Client: The target is a beta-1,4-galactosyltransferase from Chloroflexota.

Target sequence: MIFVTVGGMRGFERLVCQMDLIAGELEEQVVMQIGSTDYEPRNCDYSRFIPRDDMKKLYADARVVVCHAGTGSILAALEHNKPLVLVPRLRKHGEVFDDHQLEIAREMESRGITVVYDISNLQSAVENVDIGPVEIKGETTLVHMLKEYLDQLEK

Starting minibinder: SRFYRRLRSLISREALAIYMENPGADPDEIAQVFALLGDEAEEVDEEGVEEALELLMRIIERNQ

Here is the predicted structure of the unmutated complex.
Amino acid sequence: MIFVTVGGMRGFERLVCQMDLIAGELEEQVVMQIGSTDYEPRNCDYSRFIPRDDMKKLYADARVVVCHAGTGSILAALEHNKPLVLVPRLRKHGEVFDDHQLEIAREMESRGITVVYDISNLQSAVENVDIGPVEIKGETTLVHMLKEYLDQLEK
Amino acid sequence: SRFYRRLRSLISREALAIYMENPGADPDEIAQVFALLGDEAEEVDEEGVEEALELLMRIIERNQ
Repeated sequence: MIFVTVGGMRGFERLVCQMDLIAGELEEQVVMQIGSTDYEPRNCDYSRFIPRDDMKKLYADARVVVCHAGTGSILAALEHNKPLVLVPRLRKHGEVFDDHQLEIAREMESRGITVVYDISNLQSAVENVDIGPVEIKGETTLVHMLKEYLDQLEK
Repeated sequence: SRFYRRLRSLISREALAIYMENPGADPDEIAQVFALLGDEAEEVDEEGVEEALELLMRIIERNQ
């Protein structure tokens, strides 16, 4: 089963529309949490808002999680040890006010997480995600950099 | 507030990176970092960002 989540309150037309098309072309079940998205899927089961306990079951049953580049959604997928495909909301599409999700997505991509920027690549990413490696990077100097940032703030 | 917006972004990315590098880290503490940040809010809460940074620093020290 492919589990798709767009986060709590906000809609995500670009992701939901594309995953609905893919659901019509795949034999694999797709289940979506679509929030405030106006488009209503025709080829799969969906809900706007899903209770926490039901969300846990969907994460547990998923072969792959497809989600926006929100920190809470990413953490939940990592917690359940599920393959993850990220689709960041983009300022250039009017989906967000800044590039925060894009920056998160690029960080996750550098660590081996699959990221889709061009929505036309989503189906291939979902079909191939379980072959992507997760890289672990040492960050022993990170504490130093953050402390220097803090010192500059307190001037 | 461009500085605090950039700091919020850095803290968000580093908290996820730390969890990926240390899966034994407490995910509830990581989630609390995101809650203090107000990560999905349009407006940046500067006090929340500072509190989130302090919590992140404690998480880093515990998981070294």

Consultant: Every structure here is a model of the target with its binder, so the binding outcomes are predicted rather than measured.

Client: With the starting design as the template, what does Phe34Pro do in the binder's second helix?

Consultant: Predicted affinity decreases sharply. Phe34 rests against the target's Thr71 and Leu75. Proline still reaches both, along with Gly72, and binder Ser12 gains contacts with target Thr71 and Ile104. However, proline lacks the broad aromatic surface and cannot donate a backbone hydrogen bond, so it probably distorts the helix. The template keeps Phe34.

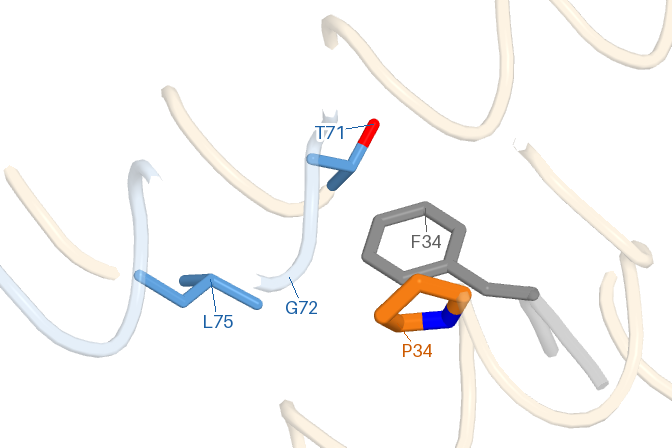
Phe34Pro beside target Thr71, Gly72 and Leu75, with the old side chain in gray, the new one in orange and target residues in blue. The close-ups each come from a single predicted structure, whose polar contacts are dashed; some don't hold up in repeat predictions, and the text doesn't count them.

Client: What about Glu40Ala, in the loop after that helix?

Consultant: This mutation is predicted to diminish binding greatly. The backbone of Glu40 forms a hydrogen bond with target Arg10, whereas alanine only grazes that residue. Alanine has the same backbone atoms, so the glutamate may help by shaping the loop or attracting the positive arginine. A new salt bridge from binder Arg8 to target Asp98 does not compensate.

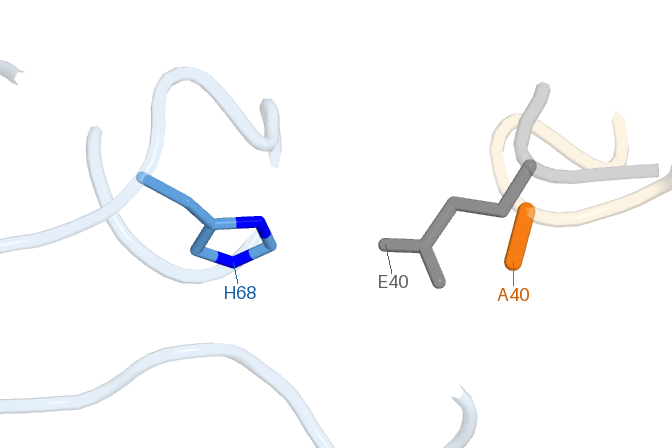
Glu40Ala, shown with target His68.

Client: And Ile30Ala, back in the second helix?

Consultant: Predicted affinity is far lower. Ile30 lies against target Leu75, a pairing of two hydrophobic side chains. Alanine may be too short to fill that space, but the mutant cannot be placed on the target with confidence, so its contacts are unknown.

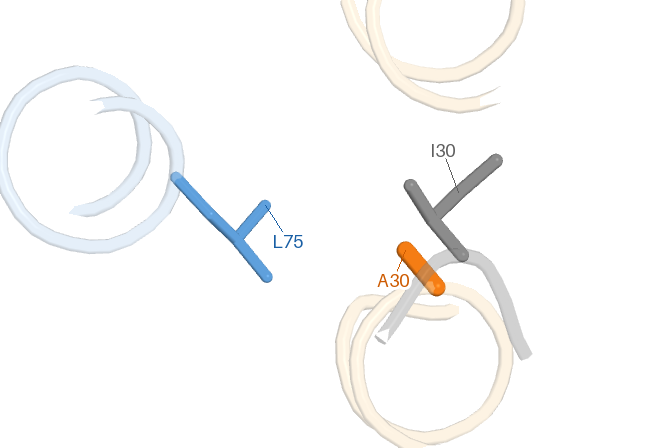
Ile30Ala, shown with target Leu75.

Client: How does Leu16Tyr fare in the first helix?

Consultant: It brings a large decrease in predicted affinity. Leu16 nestles among the target's Thr71, Ile74 and Met108. A bulky ring with a polar hydroxyl plausibly fits this mostly nonpolar spot badly, though the mutant's position is too uncertain to confirm that.

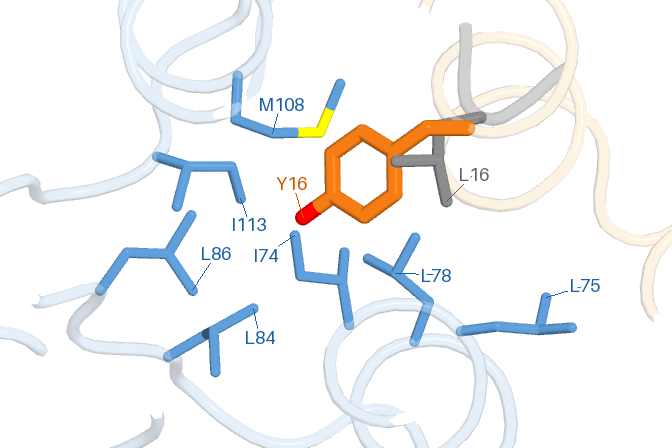
Leu16Tyr laid onto the template's pose, among target Ile74, Leu75, Leu78, Met108 and their neighbors.

Client: What happens with Leu10Phe, earlier in the same helix?

Consultant: Predicted affinity is about the same. Leu10 touches target Tyr149, while phenylalanine finds no consistent partner, and binder Asp39 loses its packing against target Thr71. The contacts do not explain why these losses cost so little. The template keeps leucine.

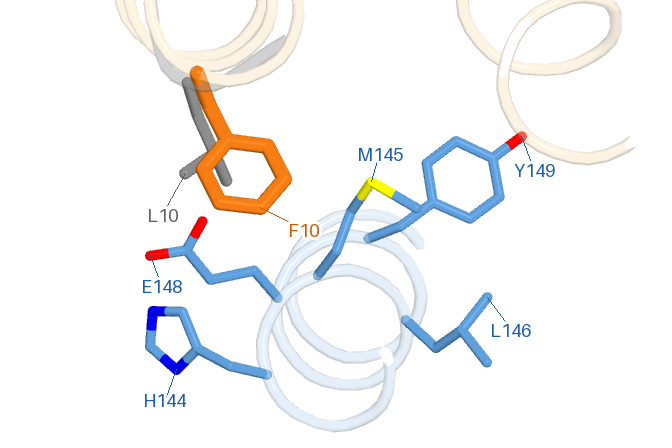
Leu10Phe near target His144, Met145, Leu146, Glu148 and Tyr149.

Client: What does the loop mutation Asp39Pro do?

Consultant: It is predicted to diminish binding. Asp39 sits against the target's Thr71 and His100 and hydrogen bonds to both. Proline has no polar side chain and makes no lasting contact. The neighboring binder residue Glu40 picks up target His100 and a hydrogen bond to Gln101, but these apparently cannot replace what aspartate supplies.

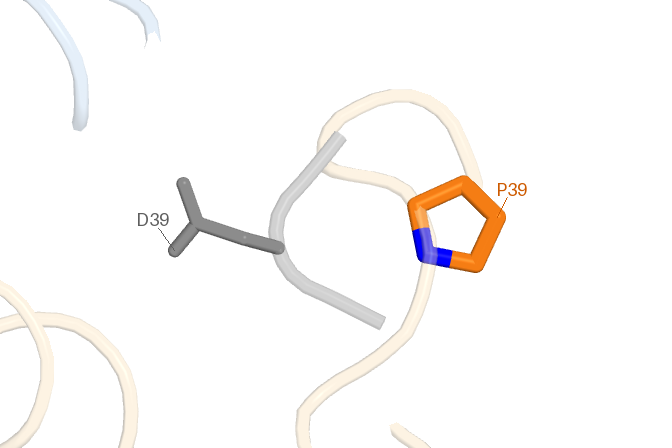
Asp39Pro with the old binder laid onto the new pose, and no target residue close enough to be drawn.

Client: And Leu53Ala, in the third helix?

Consultant: Predicted affinity increases, and this mutant becomes the template. Leu53 contacts target Leu146, while alanine merely brushes Leu150. The gains appear on the binder's first helix: Tyr4 meets target Leu153, Arg6 meets target Tyr149, and Arg8 forms a salt bridge with target Asp98. Removing bulk may let that helix settle more favorably, so a smaller side chain can help indirectly.

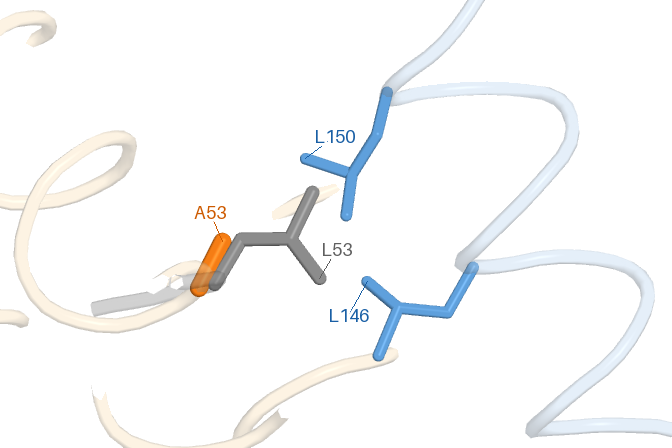
Leu53Ala beside target Leu146 and Leu150.

Client: On the template carrying Ala53, what does Ile30Thr do?

Consultant: Predicted affinity decreases steeply. Threonine still touches target Leu75, as isoleucine does. Elsewhere, binder Ala17 and Ile60 gain contacts, while binder Arg6 and Arg13 lose theirs with target Tyr149 and Leu142, respectively. Taken with the alanine mutant, this suggests that position 30 needs a substantial hydrophobic side chain, and that a smaller, polar one is inadequate even with similar branching.

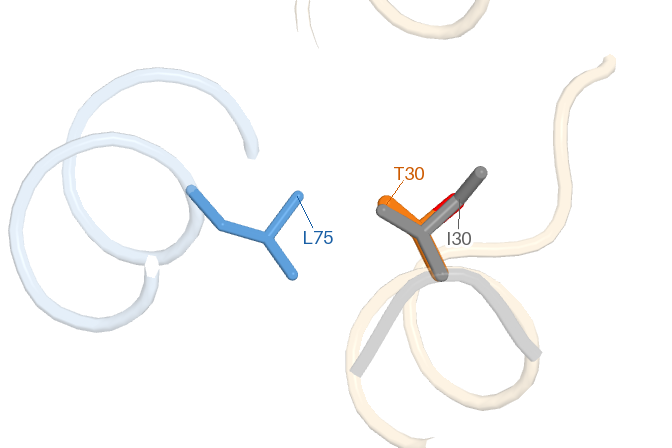
Ile30Thr beside target Leu75.

Client: How about Glu14Leu, in the first helix?

Consultant: This is predicted to boost binding. Glu14 contacts only target Leu142, whereas leucine reaches Glu139, Leu142, Val143 and Leu146. A nonpolar side chain probably suits that largely hydrophobic patch, and it removes a negative charge near Glu139. Binder Arg13 also gives up target Leu142 and gains a salt bridge with Glu107, while binder Ala17 and Ile60 meet target Arg111 and Val143. The template now carries both Leu14 and Ala53.

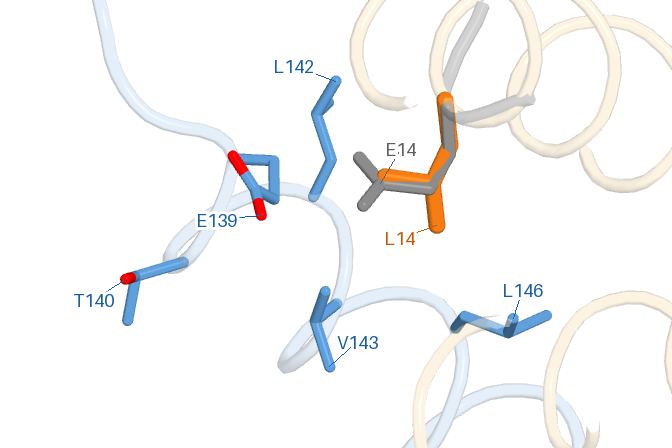
Glu14Leu among target Glu139, Thr140, Leu142, Val143 and Leu146.

Client: What comes of Ala41Asp, in the loop?

Consultant: Predicted affinity is essentially unchanged. Ala41 has no regular partner, and aspartate adds a salt bridge with target Arg10, while binder Glu40 gains contact with target His100. However, binder Arg8 loses its bridge to target Asp98, and binder Asp39 loses its hydrogen bonding to target Thr71. The gains and losses may cancel, and the mutation is not carried forward.

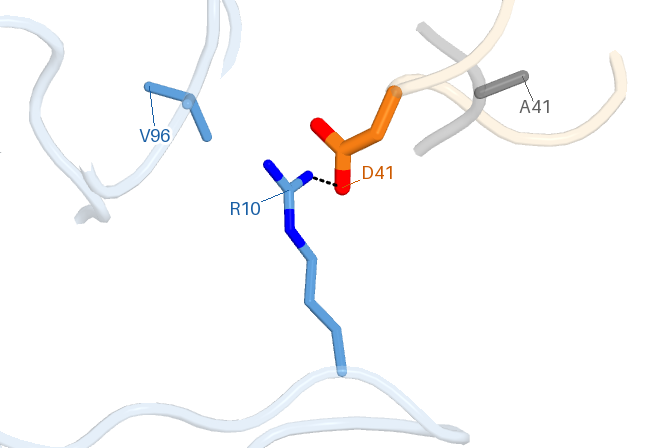
Ala41Asp with target Arg10 and Val96.

Client: And Arg13His, in the middle of the first helix?

Consultant: Predicted affinity is much lower. Arg13 stretches along the target's Glu103, Ile104 and Glu107, forming a salt bridge with the last. Histidine keeps those neighbors but loses the bridge. Being shorter and mostly uncharged, it is probably a poor match for this acidic surface. Binder Ser12 also loses contact with target Ile104, and binder Asp39 loses its hydrogen bond to the backbone of target Thr71.

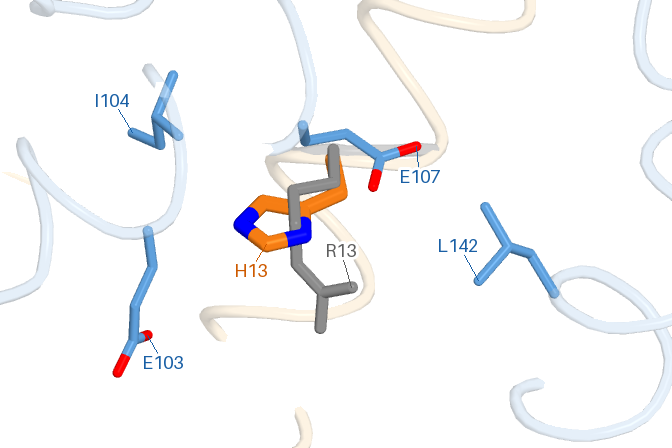
Arg13His with target Glu103, Ile104, Glu107 and Leu142.

Client: What does Tyr19Arg do, farther along that helix?

Consultant: It is predicted to diminish binding severely. Tyr19 covers the target's Leu75, Leu78 and Glu79. Arginine retains the leucines but misses Glu79, despite their opposite charges. Binder Pro27 and Ile30 also lose their hold on target Glu79 and Leu75, and new hydrogen bonds from the binder's loop do not make up the difference. The aromatic ring seems to support the packing of this whole cluster.

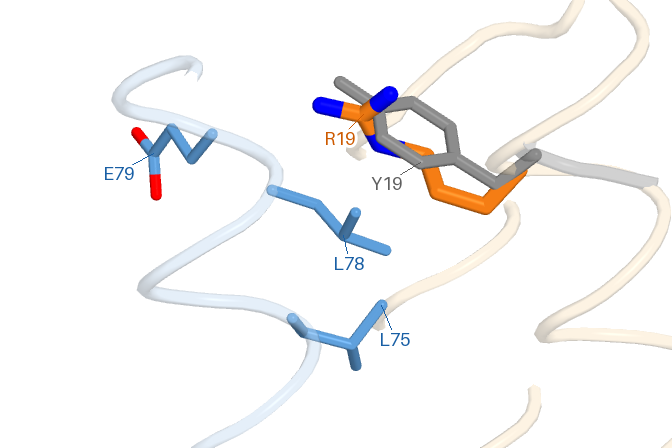
Tyr19Arg against target Leu75, Leu78 and Glu79.

Client: What about Pro27Ala, near the start of the second helix?

Consultant: Predicted affinity holds roughly steady. Alanine touches target Glu79 just as proline does, and no other contacts shift. The proline ring appears dispensable here, but with no gain the template stays as it is.

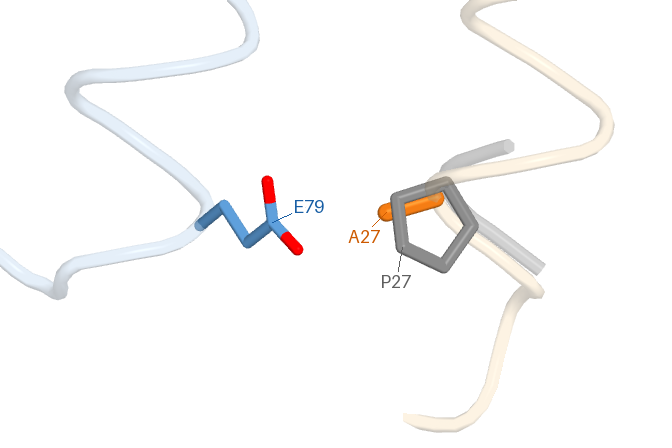
Pro27Ala beside target Glu79.

Client: How does Leu16Met compare with the template?

Consultant: Predicted affinity decreases. In this template, Leu16 contacts the target's Ile74, Leu75 and Met108, and methionine loses Leu75. Binder Tyr19 also parts from target Glu79, although binder Asn22 gains a hydrogen bond to target Glu139. Since tyrosine is also disfavored here, the site probably prefers leucine's compact, branched shape, and hydrophobicity alone is not enough.

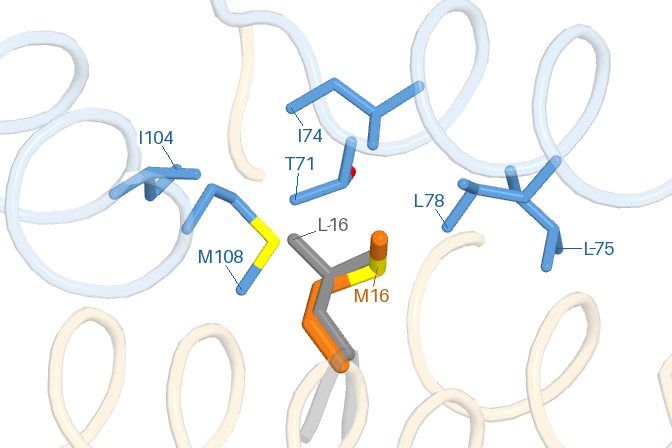
Leu16Met among target Thr71, Ile74, Leu75, Leu78, Ile104 and Met108.

Client: And the same exchange earlier in the helix, Leu10Met?

Consultant: There is little change in predicted affinity. Leu10 now lies against the target's Leu142, Met145, Leu146 and Tyr149, and methionine keeps all but Leu142. Binder Leu16 gains target Thr71, and binder Asp39 trades a hydrogen bond to the Thr71 backbone for one to target His100. Together with the phenylalanine mutant, this suggests that position 10 tolerates various large hydrophobic residues. Leucine stays.

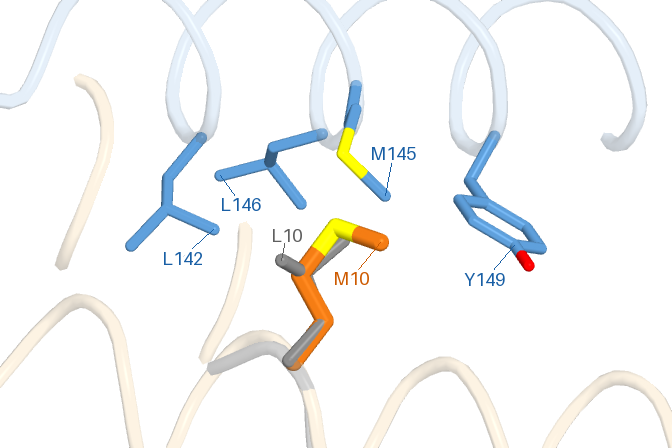
Leu10Met with target Leu142, Met145, Leu146 and Tyr149.

Client: What does Met20Phe do, near the end of the first helix?

Consultant: Predicted affinity is far lower. Both side chains contact the target's Leu78, Met108, Arg111, Ile113 and Val134, so the visible losses lie elsewhere. Binder Arg13 loses its salt bridge with target Glu107, and binder Ala17 and Tyr19 separate from target Arg111 and Glu79. Flexible methionine may adapt to this pocket, whereas a rigid ring may nudge the helix out of position.

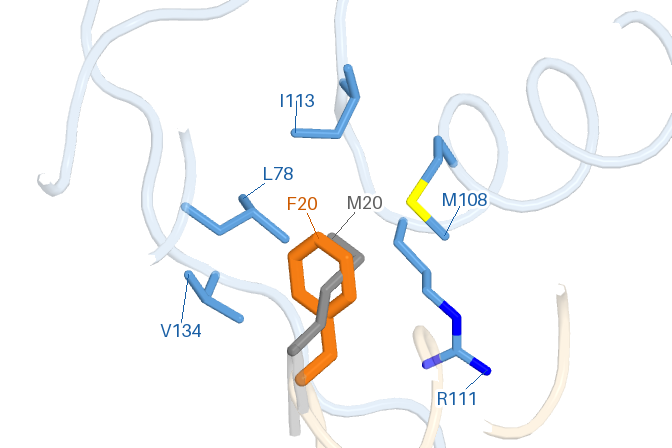
Met20Phe among target Leu78, Met108, Arg111, Ile113 and Val134.

Client: Which design is best overall?

Consultant: It is the starting design with Leu53Ala and Glu14Leu. Its predicted affinity is higher than at the start, and its interface is modeled with confidence.

Final sequence: SRFYRRLRSLISRLALAIYMENPGADPDEIAQVFALLGDEAEEVDEEGVEEAAELLMRIIERNQ

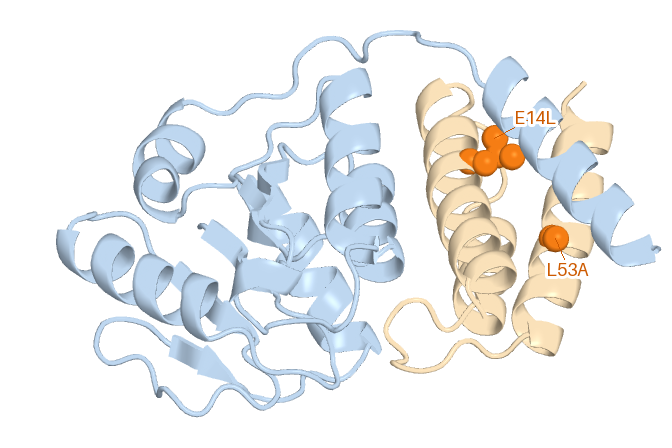
The whole final complex, with the target in pale blue, the binder in pale orange and the changed side chains, Leu14 and Ala53, as orange spheres.

Client: So what does this target want from a binder?

Consultant: The predictions favor an interface carried mainly by the binder's first helix. It offers a long, positive Arg13 to target Glu107 and a hydrophobic Leu14 to the patch around target Leu142, Val143 and Leu146. Branched Leu16, aromatic Tyr19 and flexible Met20 fit the surface around target Leu75, Leu78 and Met108. The binder's second helix adds hydrophobic bulk through Ile30 and Phe34, and its loop does best keeping Asp39 and Glu40 for polar contacts. At position 53, small alanine is favored over leucine.

Binder positions 10, 27 and 41 tolerate the mutations tried, without a clear gain. The predictions argue against proline at 34 or 39, a small or polar residue at 30, alanine at 40, histidine at 13 and arginine at 19. They also discourage reshaping the side chains at 16 and 20, where even hydrophobic replacements lower predicted affinity.